The surface covered by this nanobody was a largely greasy patch of strands and neighbouring helices, with an arginine-bearing loop at its edge. It belonged to a segment of bacterial 6-phosphogluconate dehydrogenase, decarboxylating 2. Structures and binding outcomes alike were computed, not measured in the lab.

Target sequence: MSQKGDIGVIGLAVMGQNLILNMNDNGFKVVAYNRTTSKVDEFLEGAAKGTNIIGAYSLEDLAAKLEKTA

Starting nanobody: QVQLVETGGGLVQPGGSLRLSCTASGFTDDDYFDNWVRQAPGKGLEWLSGIIEVLGEIYYADSVKGRFTISRDNAKNTLYLQMNSLQPDDTAVYFCAKAEVIIIRGGRILPFFSYWGQGTQVTVSS

Structure prediction before any mutation:
Amino acid sequence: MSQKGDIGVIGLAVMGQNLILNMNDNGFKVVAYNRTTSKVDEFLEGAAKGTNIIGAYSLEDLAAKLEKTA
Amino acid sequence: QVQLVETGGGLVQPGGSLRLSCTASGFTDDDYFDNWVRQAPGKGLEWLSGIIEVLGEIYYADSVKGRFTISRDNAKNTLYLQMNSLQPDDTAVYFCAKAEVIIIRGGRILPFFSYWGQGTQVTVSS
Repeated sequence: MSQKGDIGVIGLAVMGQNLILNMNDNGFKVVAYNRTTSKVDEFLEGAAKGTNIIGAYSLEDLAAKLEKTA
Repeated sequence: QVQLVETGGGLVQPGGSLRLSCTASGFTDDDYFDNWVRQAPGKGLEWLSGIIEVLGEIYYADSVKGRFTISRDNAKNTLYLQMNSLQPDDTAVYFCAKAEVIIIRGGRILPFFSYWGQGTQVTVSS
């Protein structure tokens, strides 16, 4: 199953998490990334639990998980 | 406490050049992306350029592409904006800004700025 997102979000402090959750509530498939990658799992297992938000764990991983078209 | 301080603004003739500097202090991590933003008199904010290292890219607005160059000296914790071929429409207060969040969609990159300097005035007038 392809795990491609519509939108990438880098940064998982309070502002970033709130933006991602709002985008998800509005039907966007979000790929979440943070330089400190342990925060990705913390987010997905915490505030984002039960959502279809996709985690990325490197810059290359983020790029691979995003849709290429506008 | 964190601080961003811009310097290098001033009065310049059309066609001239200026180099802006932004020195950062008090930042204890590297979770931010460095940017230049300007505000012309009576206008909104315009994102001019940014270094988005996690993407390996440097962003330039179409209005300044080819004329402005962003760079960073990590040893001095200083961000630069080299501005060439300045025109009256470049008159503005120029801010350095750090983005905490970057949104990527449809080939567009949209930073959300968390910290701002005080700004430095650039005036282009004959």

Residues are numbered sequentially along each chain, without an antibody scheme. Initially, binder Asp30 in CDR1 and Glu53 in CDR2 formed salt bridges with target Arg35, while Ile102 and Ile104 in CDR3 paired backbone to backbone with target Ile10 and Gly8. Each design was made from the best so far, the incumbent.

The predicted grip of the Val54Ile design neither tightened nor loosened appreciably. In CDR2, valine had rested against target Ile10 and Tyr33. The larger isoleucine kept only Tyr33, and binder Leu55 lost target Ile10. The starting design remained the incumbent.

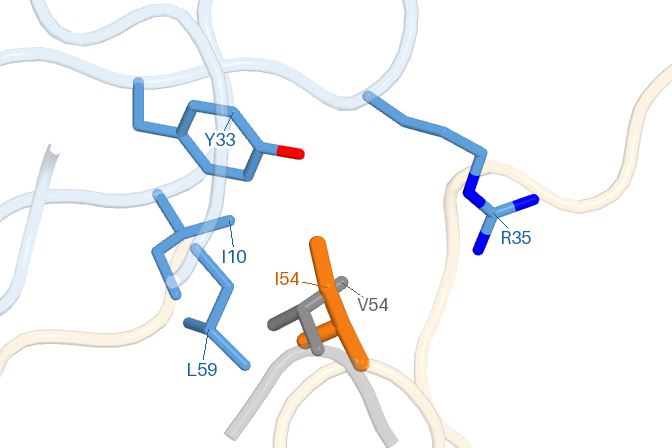
Val54Ile, with the old side chain gray, the new one orange, and target Ile10, Tyr33, Arg35 and Leu59 blue. These views use one predicted model apiece and draw its polar contacts as dashes; a bond that most other predictions lack is treated as absent in the text.

Glu100Ile rendered the binder more potent in predicted binding and was carried forward. This CDR3 glutamate had only grazed the target, whereas isoleucine settled against target helix residues Met15, Gly16 and Leu19. Replacing a charge with hydrocarbon plausibly suited that oily surface. The pose also shifted: binder Asp31 engaged target Ile10 and Arg35, and binder Ile103 now made the backbone bond to target Gly8.

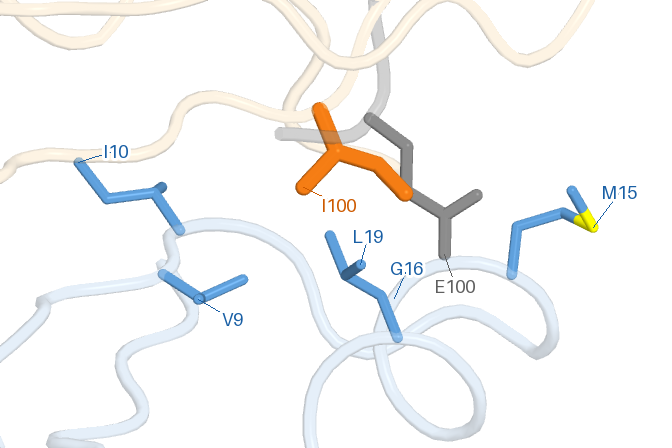
Glu100Ile near target Met15, Gly16 and Leu19, with the old binder laid onto the new pose.

For predicted binding, Phe112Leu was very harmful, and it was dropped. Both side chains at this CDR3 position lay against target Leu19, although binder Ile103 lost its packing against target Gly8. These contacts did not explain so large a decline.

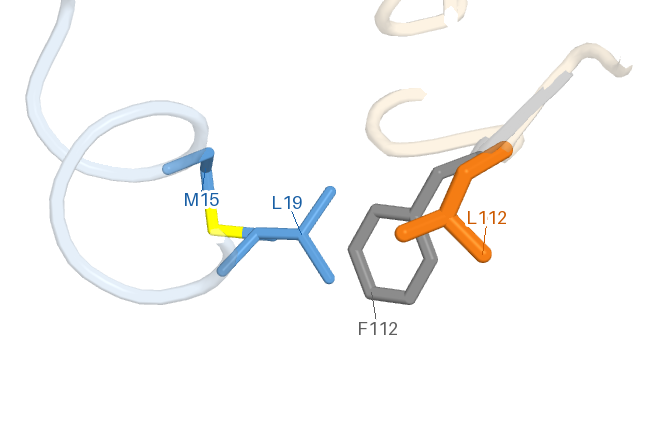
Phe112Leu beside target Met15 and Leu19.

Consider Ser114Arg, also in CDR3. It hurt modelled binding and was set aside. Serine had nestled against target Met15, which arginine only brushed, suggesting that a long, charged side chain fitted poorly beside methionine. Binder Ile100 also lost touch with target Gly16.

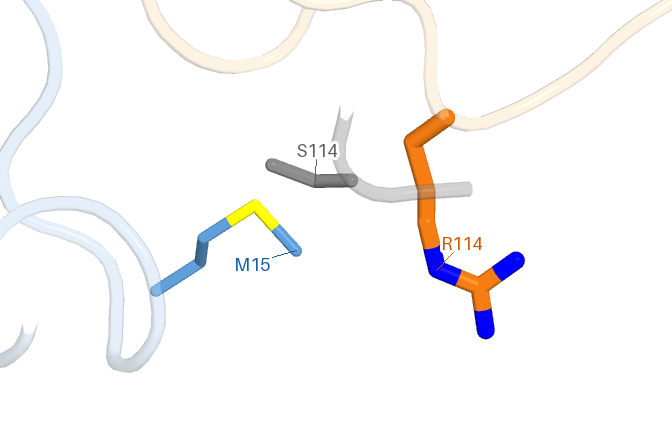
Ser114Arg beside target Met15.

When Val54Ile/Phe112Arg was made, predicted recognition continued essentially unaltered, and the incumbent stayed. Binder Ile54 added target Tyr33 to its contacts, Arg112 kept target Leu19, and binder Arg105 gained hydrogen bonds to the backbone of target Gly5 and Asp6. Arginine's hydrocarbon stem may have stood in for the ring, though the contacts left unclear why leucine had not.

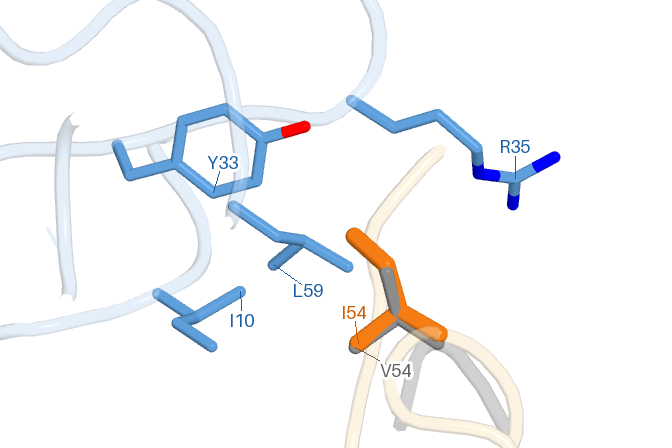
Val54Ile among target Ile10, Tyr33, Arg35 and Leu59.

For Asp31Asn/Phe112Ser, the computed verdict was much weaker binding than the incumbent's. Asparagine gave up the salt bridge to target Arg35 but gained a hydrogen bond to target Asn34. Serine lost target Leu19 and found no lasting partner. Neither substitution was tested alone, and the pair was discarded.

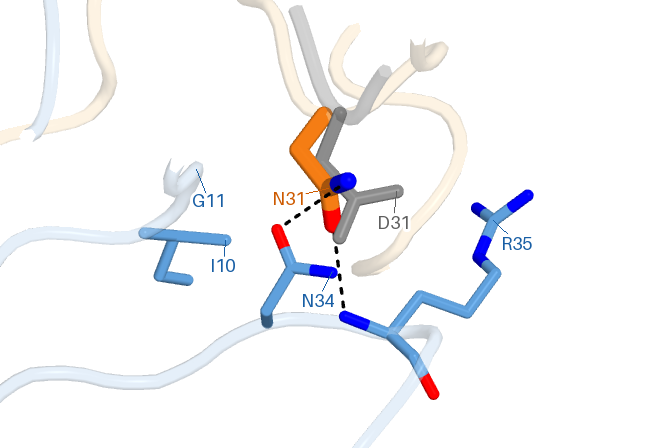
Asp31Asn with target Ile10, Gly11, Asn34 and Arg35.

The modelled grip of the Asp30Leu/Asp31Tyr/Ser114Asp design loosened, so it was not kept. Both new CDR1 side chains leaned on target Ala13, and position 31 lost its hydrogen bond and salt bridge to target Arg35. Binder Asp114 still met target Met15. Either the lost polar bonds or a charge beside methionine could have contributed.

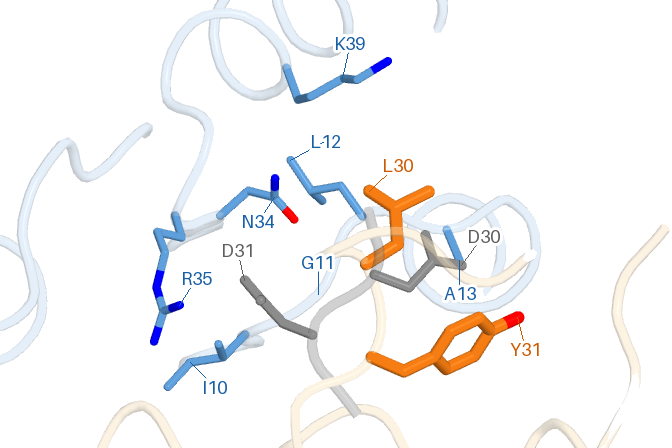
Asp30Leu and Asp31Tyr near target Ile10, Ala13, Asn34 and Arg35.

Asp31Glu/Leu55Lys left the binder far less potent in predicted binding and was rejected. Glutamate retained the hydrogen bond to the backbone of target Arg35 but not the salt bridge. In CDR2, leucine had sat against target Leu59, whereas lysine held no consistent contact. Breaking that hydrophobic pairing was a plausible cost, though it was not isolated.

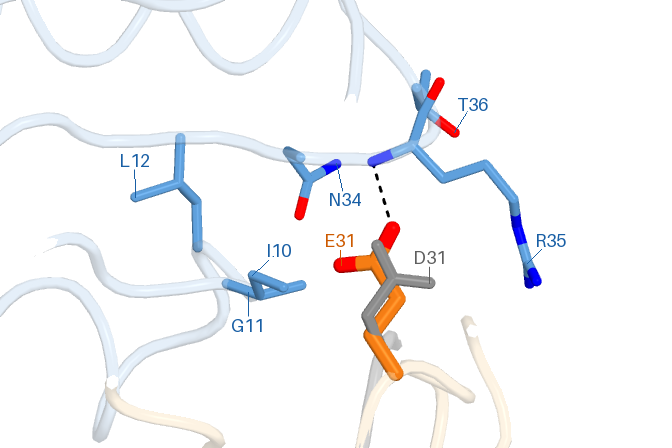
Asp31Glu with target Ile10, Gly11, Asn34 and Arg35.

For computed binding, Asp30Pro/Ile103Thr was severely harmful, and the incumbent stood. The variant could not be placed reliably on the target, so its contacts were unknown. Binder Asp30 had been marginal, while Ile103 had bonded to the backbone of target Gly8 and lain against target Ile10 and Leu66. A smaller, polar threonine may have suited that setting poorly, or proline may have distorted CDR1.

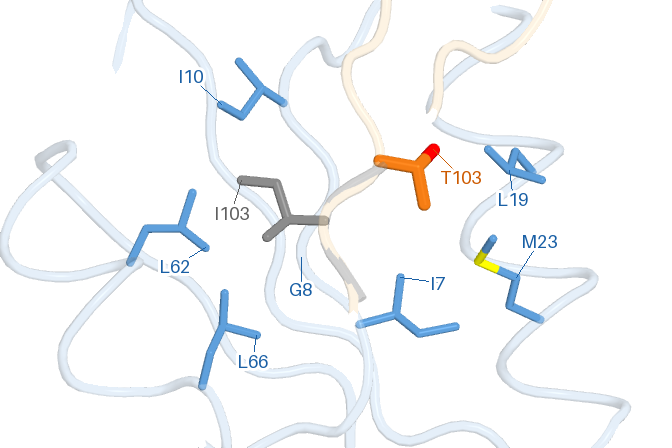
Ile103Thr with target Gly8, Ile10, Leu62 and Leu66.

Take Asp31Asn/Ser114Ala next. It helped predicted binding and became the incumbent. Asparagine again exchanged the salt bridge for a hydrogen bond to target Asn34, while holding the backbone of target Arg35. Alanine offered target Met15 a small nonpolar neighbour. Credit could not be divided, but the result cast suspicion on Phe112Ser in the earlier pairing. Binder Ile103 lost its packing against target Gly8 here too, so that loss was no reliable sign of trouble.

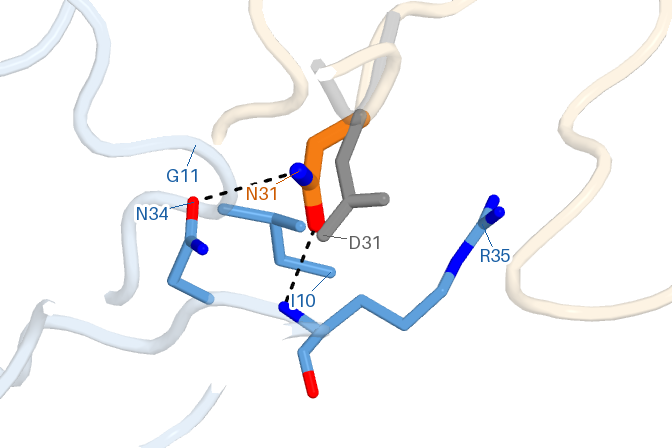
Asp31Asn beside target Ile10, Gly11, Asn34 and Arg35.

Once Ile100Leu was made, predicted recognition deteriorated, and isoleucine was retained. Leucine kept target Met15 and Leu19 and even added Gly16, so the contacts did not account for the decline. Isoleucine branches closer to the backbone, and that shape may have fitted better.

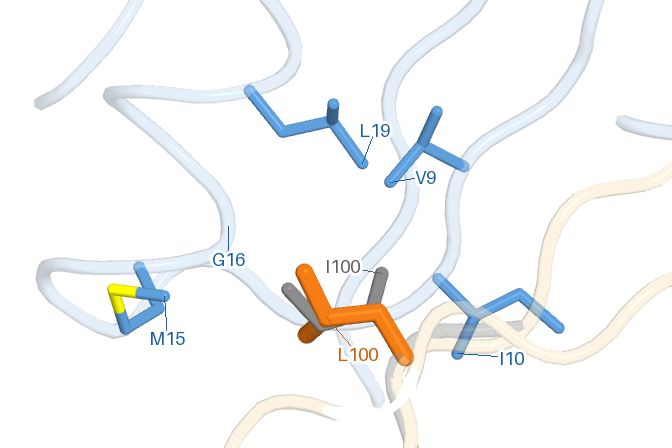
Ile100Leu against target Met15, Gly16 and Leu19.

The computed call on Asp29Asn/Val54Leu/Ile103Pro was greatly weakened binding, and the design was dropped. No dependable bound arrangement emerged. Previously, binder Asp29 had skimmed target Asn34, Val54 had touched target Ile10 and Arg35, and Ile103 had paired with target Gly8. Proline lacks a backbone amide hydrogen and could have disrupted that pairing, although the other substitutions could not be cleared.

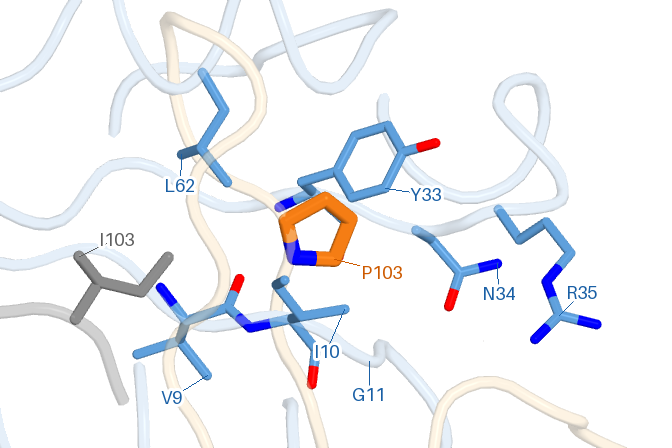
Ile103Pro, with the variant laid onto the earlier pose and target Val9, Ile10, Tyr33 and Leu62 drawn.

The predicted grip of the Ile104Leu/Phe112Ala design stayed about the same, leaving the incumbent in place. Leucine rested on target Ile7, which isoleucine had scarcely reached, and binder Ile103 gained packing against target Gly8 and Ile10. Alanine nearly lost target Leu19. A gain and a loss may have cancelled.

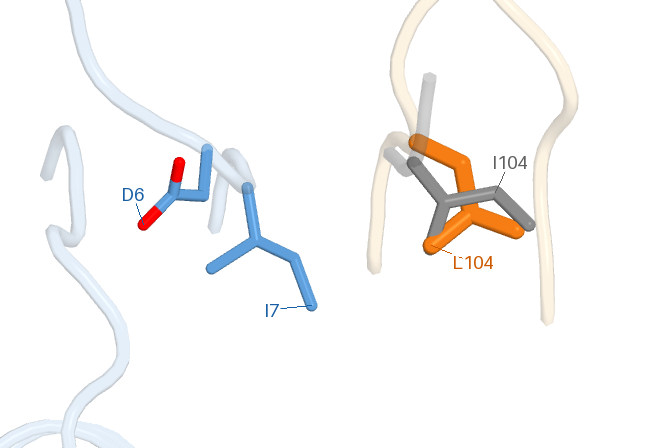
Ile104Leu beside target Asp6 and Ile7.

Glu57Ser/Val101Pro/Ile104Leu made the binder more potent in modelled binding, and all three were carried forward. Position 57 in CDR2 had no stable contact before or after. Proline preserved valine's packing and backbone hydrogen bond with target Ile10, which is possible because its carbonyl can still accept a bond. Leucine again met target Ile7, and binder Ile103 closed onto target Gly8 and Ile10. Proline may have stiffened CDR3 usefully, but its contribution was not isolated.

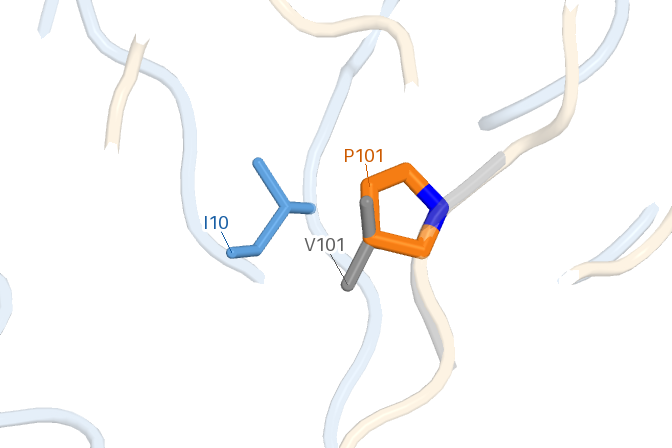
Val101Pro beside target Ile10.

For predicted binding, Pro101Val/Leu104Trp/Ala114Phe was harmful, and it was not adopted. Valine kept the bond to target Ile10, and phenylalanine stayed against target Met15. Tryptophan, however, lost target Ile7, and binder Ile102 and Ile103 also lost packing along that strand, despite new contacts for binder Arg105. Excess bulk or the loss of proline's rigidity could have been responsible.

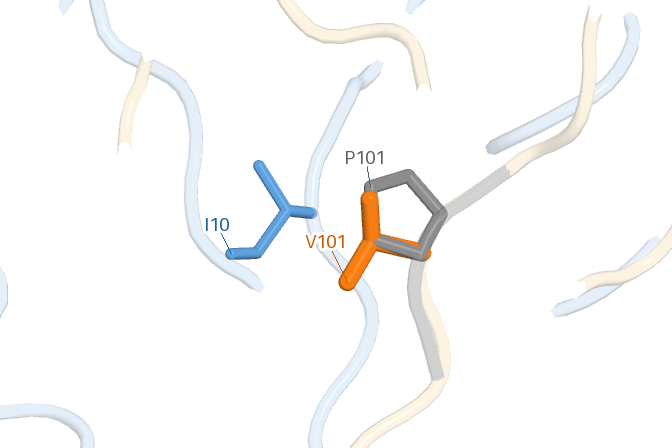
Pro101Val beside target Ile10.

Now consider Asn31Tyr/Tyr32Ile/Tyr115Leu. It hurt computed binding badly and was discarded. Binder Tyr31 moved to target Met15, abandoning the hydrogen bonds to target Asn34 and Arg35. Binder Ile32 picked up target Ile10, while position 115 in CDR3 lost its hold on target Met15. Both designs with Tyr31 thus lost polar bonds to the target loop and declined, though each carried other substitutions.

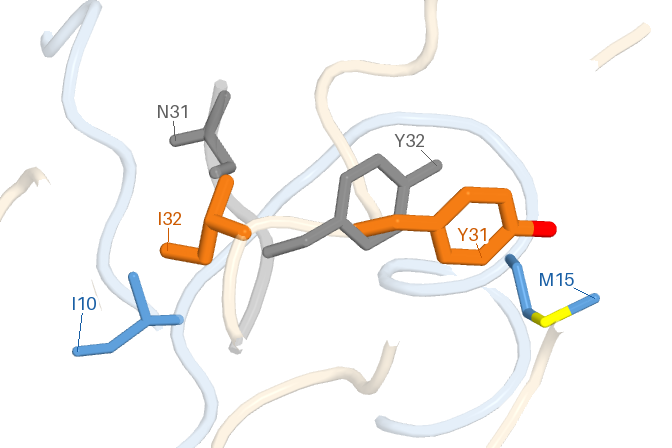
Asn31Tyr and Tyr32Ile near target Ile10 and Met15, with the old binder laid onto the new pose.

The best design overall carried Asp31Asn/Glu57Ser/Glu100Ile/Val101Pro/Ile104Leu/Ser114Ala. It was predicted to bind far better than the start, with a confidently modelled interface.

Final nanobody: QVQLVETGGGLVQPGGSLRLSCTASGFTDDNYFDNWVRQAPGKGLEWLSGIIEVLGSIYYADSVKGRFTISRDNAKNTLYLQMNSLQPDDTAVYFCAKAIPIILRGGRILPFFAYWGQGTQVTVSS

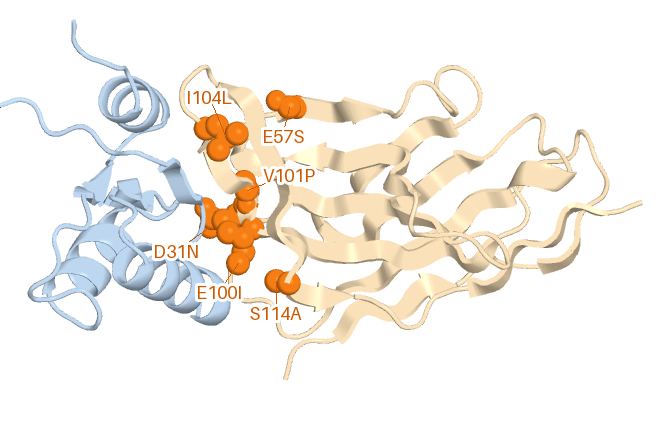
The whole final complex, with the target pale blue, the binder pale orange and the side chains that differ from the start as orange spheres.

The predictions favored a hydrophobic CDR3 laid along the target strand, with binder Pro101 and Ile103 bonded to the backbone of target Ile10 and Gly8, and binder Ile102 and Leu104 against target Ile7. On the target helix bearing Met15 and Leu19, they preferred isoleucine at binder position 100 to glutamate or leucine, the best-isolated preference alongside the cost of Phe112Leu and Ser114Arg. A small residue at 114 and the rings of Phe112 and Tyr115 completed that face, although position 112 followed no simple rule. In CDR2, nonpolar Val54 and Leu55 covered target Ile10 and Leu59. The target's Asn34 and Arg35 were best served by compact polar partners, binder Asn31 and Asp30.

With the caution that most were tested in combination, the changes the predictions disfavored in the binder were tyrosine at 31, lysine at 55, threonine or proline at 103, tryptophan at 104, leucine or serine at 112, and bulk or charge at 114.